Client: The target is a DUF4376 domain-containing protein from Pseudomonas.

Target sequence: MSNFYYCPSLHTFLVQGLHPKIPADSVKISHTDYLSLLEKQSQGLHIIFDPSINRPVARPASGPPEPELLDNLYRQKVAEINSACEATIIAGFWSSALGEPHQYPSKLDDQLNLTGVILQGFDSRYGCRDKQGVKELRLHTAKQLRQVSDDFTTYKLELLQRYNVLKQQLAQALSNGEMNAMQVVTWESLQP

Starting binder: SIRREIERKVRAEKNKLDRARLKNLLQWIDVFESWGPSPEEEREFFRKLRKFLEEVEEEMRRRQ

Consultant: Every structure here, and every verdict on binding, is computed rather than measured.

Client: What does the first step, Ala20Met, Arg21Met, Asn24Trp and Phe32Ile in the binder, do?

Consultant: Predicted affinity is lower. Met20 gains contact with the target, but Trp24 trades asparagine's hydrogen bond to target Tyr34 for one to Gln41. Binder Gln27 also loses its bonds to target His11 and Thr12, perhaps crowded by the bulky indole.

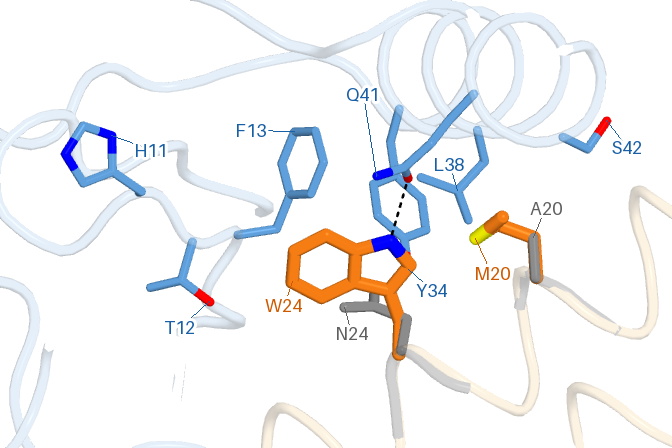
Asn24Trp and Ala20Met near target Tyr34, Leu38 and Gln41, with old side chains gray, new ones orange and target residues blue. Here and below, any dashes link polar atoms that lie close in one sampled model; the discussion ignores those that don't recur across predictions.

Client: Back on the starting design, what about Arg21Val, Trp35Met, Glu40Lys and Phe52Tyr?

Consultant: This underperforms in silico. Trp35 lies against target His19, Pro20 and Lys21, whereas the slimmer methionine keeps only Pro20. Val21 only grazes target Leu35. Reduced coverage may be the cost, though no mutation is isolated.

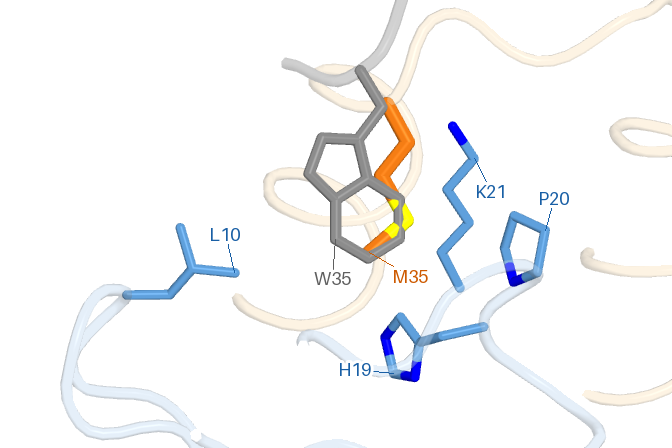
Trp35Met beside target His19, Pro20 and Lys21.

Client: And Lys16Arg, Ala20Tyr, Val31Lys and Phe32His?

Consultant: They are predicted to destabilize the complex. Lys31 gains hydrogen bonds to the target backbone at Leu10 and His11, but the more polar His32 leaves target Pro20, and binder Trp28 loses target Phe4 and Tyr34. The lost nonpolar contact seems to outweigh the gains.

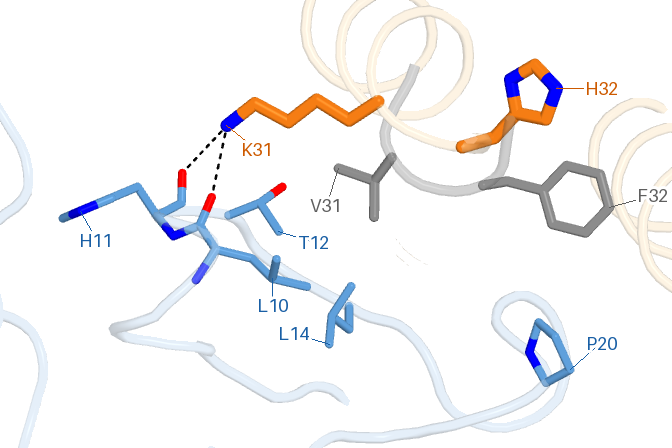
Val31Lys and Phe32His near target Leu10, His11 and Pro20.

Client: How do Leu17Val, Gln27Asn and Val31Leu fare?

Consultant: Predicted affinity is much lower, and no reliable binding geometry emerges. Leu17 normally meets target Leu38 and Glu39, while Gln27 bonds to target His11 and Thr12. Their replacements are chemically similar but may be too short.

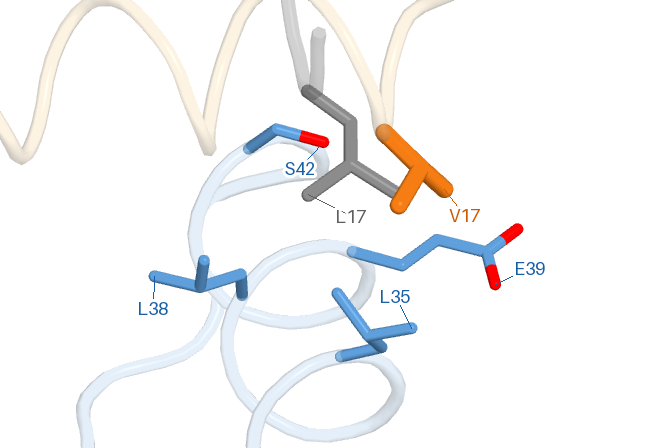
Leu17Val near target Leu35, Leu38 and Glu39.

Client: What about Gln27Tyr, Trp28Val and Trp35Phe?

Consultant: That step underperforms badly in silico, leaving the binder's placement uncertain. Trp28 nestles among target Phe4, Phe13, Val15, Leu18, His19 and Tyr34, and hydrogen-bonds to the Phe13 backbone. Valine's side chain cannot make that bond, a plausible contributor.

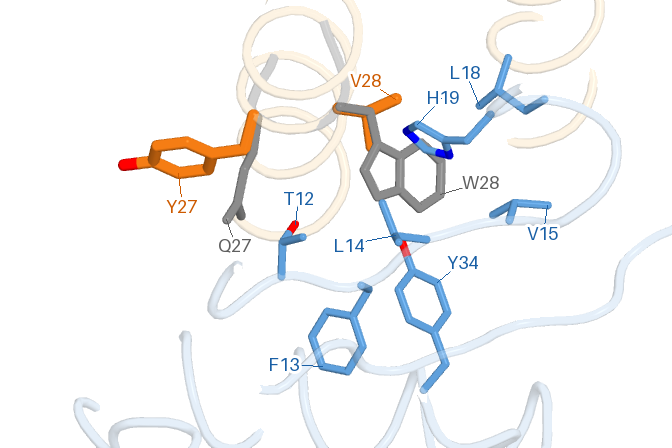
Trp28Val and Gln27Tyr, overlaid on the incumbent's pose, near target Thr12 and Phe13.

Client: And Arg21Val, Trp28Ile and Trp35Phe?

Consultant: These are predicted to destabilize the complex greatly. Ile28 retains only target Leu18 and His19, with no backbone bond, and Phe35 makes just glancing contact. New contacts from binder Val31 and Phe52 apparently cannot compensate.

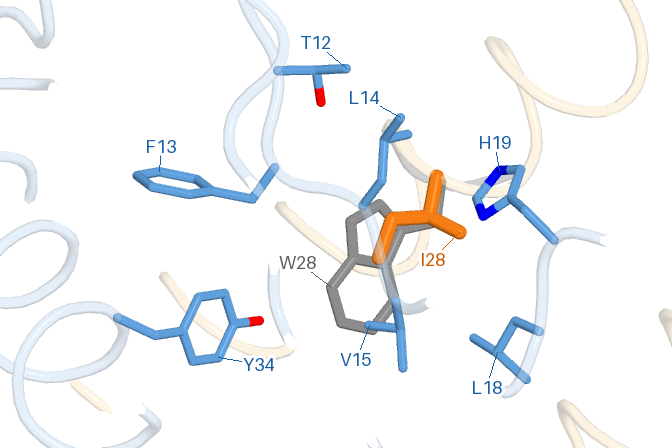
Trp28Ile among target Phe13, Leu18 and His19.

Client: What happens with Leu17Thr, Trp28Ser and Phe45Gln?

Consultant: Predicted affinity is far lower, with no trustworthy structure to inspect. Three hydrophobic side chains become smaller and polar, probably giving up contact with target residues such as Leu38, Phe13 and Leu18.

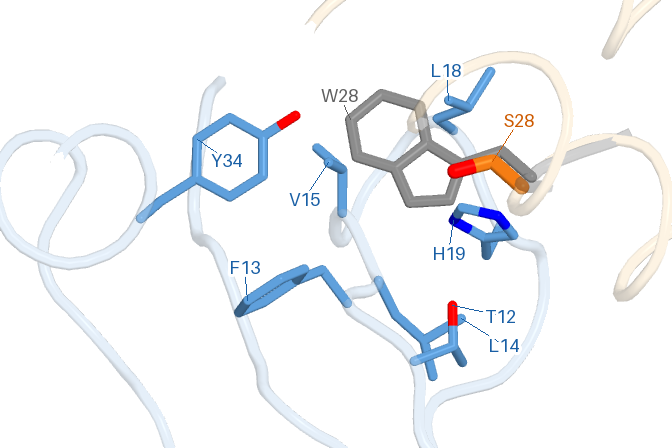
Trp28Ser, overlaid on the incumbent's pose, near target Phe13, Val15 and Leu18.

Client: How about Asn24Arg, Leu49Ile and Phe52Tyr?

Consultant: The variant underperforms severely in silico and cannot be placed reliably. Long, charged arginine may not reproduce Asn24's bond to target Tyr34, but the other mutations, facing target Leu18 and Phe4, could also contribute.

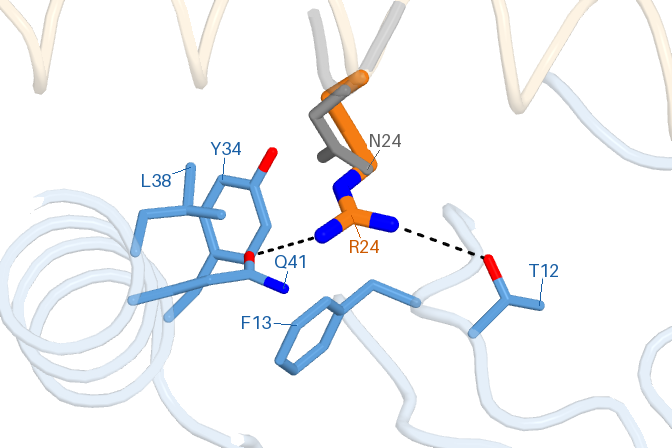
Asn24Arg near target Phe13, Tyr34 and Leu38.

Client: And Arg21Val, Trp28Asn and Phe32Leu?

Consultant: Predicted affinity is higher, making this the incumbent. Asn28 hydrogen-bonds to the target backbone at both Phe13 and Val15, and to His19. An amide can donate and accept hydrogen bonds, which suits an exposed strand edge; serine may be too short to do likewise. Binder Asn24 also gains a bond to the Phe13 backbone, while Leu32 preserves contact with target Pro20. The three mutations share the credit.

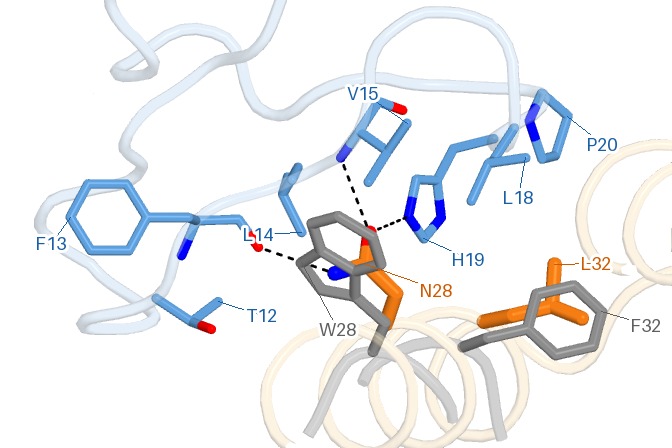
Trp28Asn and Phe32Leu beside target Phe13, Val15, His19 and Pro20.

Client: From that incumbent, what do Leu17Ser, Val31Asp, Trp35Arg and Glu41Met do?

Consultant: They are predicted to destabilize the complex strongly, and no dependable arrangement appears. Val31 now sits against target Leu10, Leu14 and His19, where burying a charge is probably costly. Serine also removes the leucine that meets target Leu35 and Leu38.

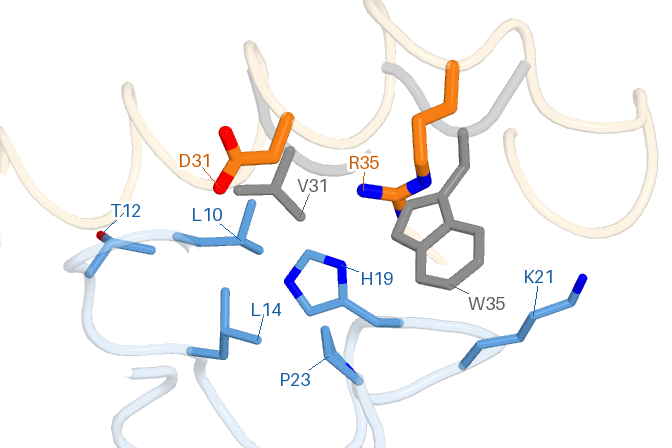
Trp35Arg and Val31Asp, overlaid on the incumbent's pose, near target Leu10, Leu14 and Lys21.

Client: What about Ala20Leu, Trp35Gln and Leu49Met?

Consultant: This outperforms the incumbent in silico, and all three carry forward. Leu20 rests against target Leu38, Gln41 and Ser42, a surface alanine hardly reaches. Gln35 exchanges ring contacts for a hydrogen bond to the backbone of target Lys21, and flexible Met49 fits more closely against target Leu18. Any of these may help.

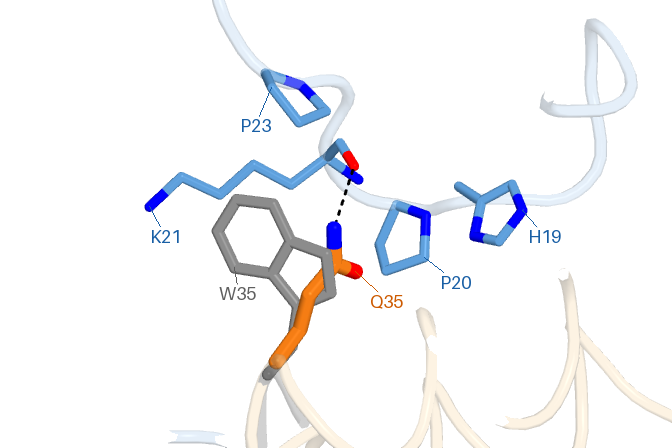
Trp35Gln near target Lys21 and Pro23, with the old binder overlaid on the new pose.

Client: How do Val21Ile, Asn28Phe and Ser34Leu compare?

Consultant: Predicted affinity is much lower. Phe28 touches target Phe13, Val15 and His19, but its ring cannot hydrogen-bond to the strand, and binder Asn24 loses its strand bond too. This suggests that tryptophan's hydrogen-bond donor matters at position 28, beyond its aromatic bulk.

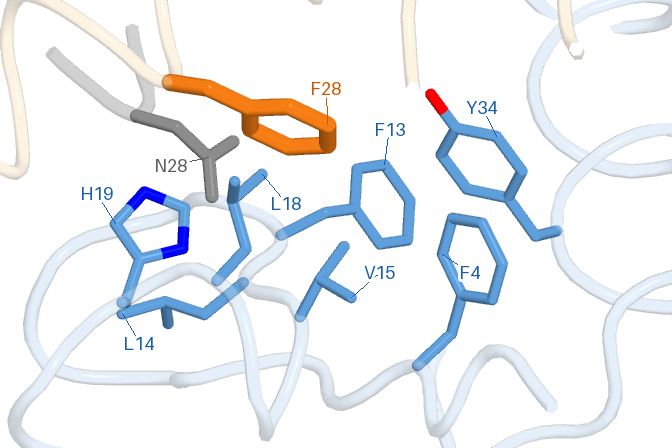
Asn28Phe among target Phe13, Val15 and His19.

Client: And Leu25Ala, Leu32Pro and Gln35Met?

Consultant: They underperform by a wide margin in silico, with the binding mode unresolved. Proline probably distorts the binder helix facing target Pro20, and methionine cannot replace glutamine's bond to target Lys21.

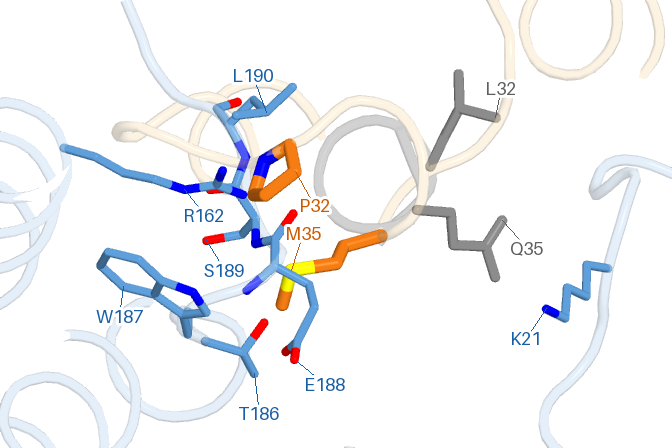
Gln35Met and Leu32Pro, overlaid on the incumbent's pose, with target Lys21, Trp187 and Ser189.

Client: What of Phe45Ile, Phe52Leu and Arg63Met?

Consultant: This step is predicted to destabilize the complex sharply and yields no credible placement. Phe45 covers target Leu18 and His19, and Phe52 covers target Ser2, Phe4 and Val15. Smaller aliphatic side chains may not fill those spaces.

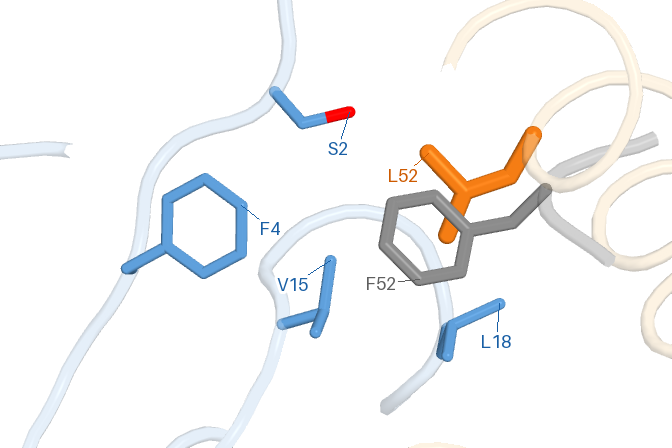
Phe52Leu near target Ser2, Phe4 and Val15.

Client: And Lys23Ile, Leu25Ala, Glu33Ile and Phe52Tyr?

Consultant: Together they are predicted to stabilize the complex, and they are kept. The binder shifts, Ile23 meets target Asn180 and Ala181, and binder Glu55 gains hydrogen bonds to target Ser2. Tyr52 keeps phenylalanine's partners, while Ala25 and Ile33 make no lasting target contact, so contacts don't explain their part. Phe52Tyr and Leu25Ala also appear in losing steps, so neither guarantees a gain.

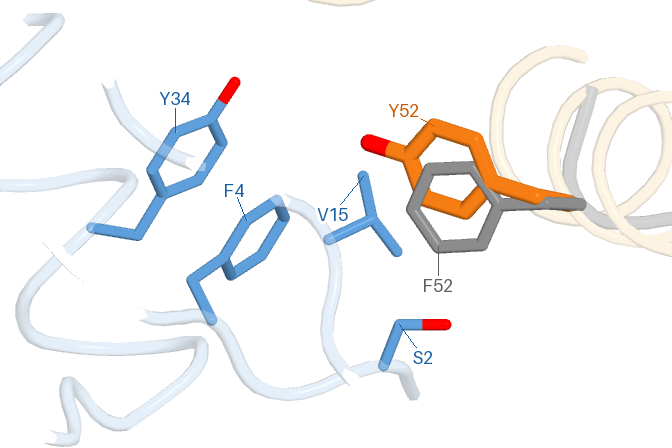
Phe52Tyr near target Ser2, Phe4 and Val15, with the old binder overlaid on the new pose.

Client: Which design is best overall?

Consultant: The one from that step, with far higher predicted affinity than the start and a confidently modelled interface. It carries Ala20Leu, Arg21Val, Lys23Ile, Leu25Ala, Trp28Asn, Phe32Leu, Glu33Ile, Trp35Gln, Leu49Met and Phe52Tyr.

Final binder: SIRREIERKVRAEKNKLDRLVLINALQNIDVLISQGPSPEEEREFFRKMRKYLEEVEEEMRRRQ

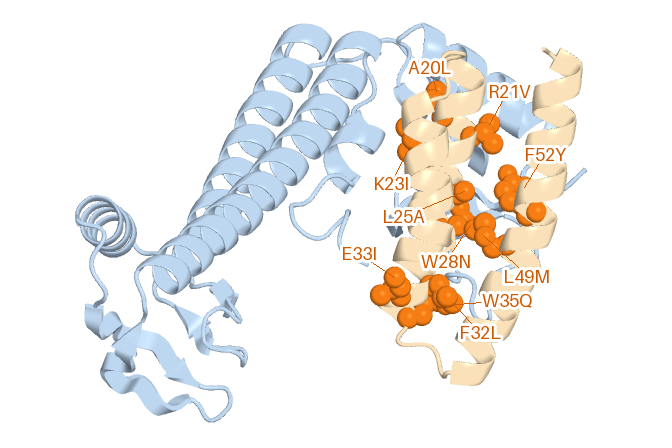
The final complex, with the target pale blue, the binder pale orange and side chains that differ from the start as orange spheres.

Client: So what does this target want from a binder?

Consultant: The predictions favor a hydrogen-bonding center within a hydrophobic rim. Short amides at binder positions 24 and 28 engage the target backbone at Phe13 and Val15, along with Tyr34, while Gln35 bonds to the backbone of target Lys21.

Around them, the favored binder side chains are leucines at 17 and 20 against target Leu38, and aliphatic residues at 23, 31 and 32. On the neighboring binder helix, aromatic rings at 45 and 52 and methionine at 49 cover target Leu18, Phe4 and Val15.

Since the mutations come in groups, the warnings are inferences: avoid side chains at 28 that cannot bond to the strand, bulk at 24, charge at 31, proline at 32, and shrinking 17, 45 or 52.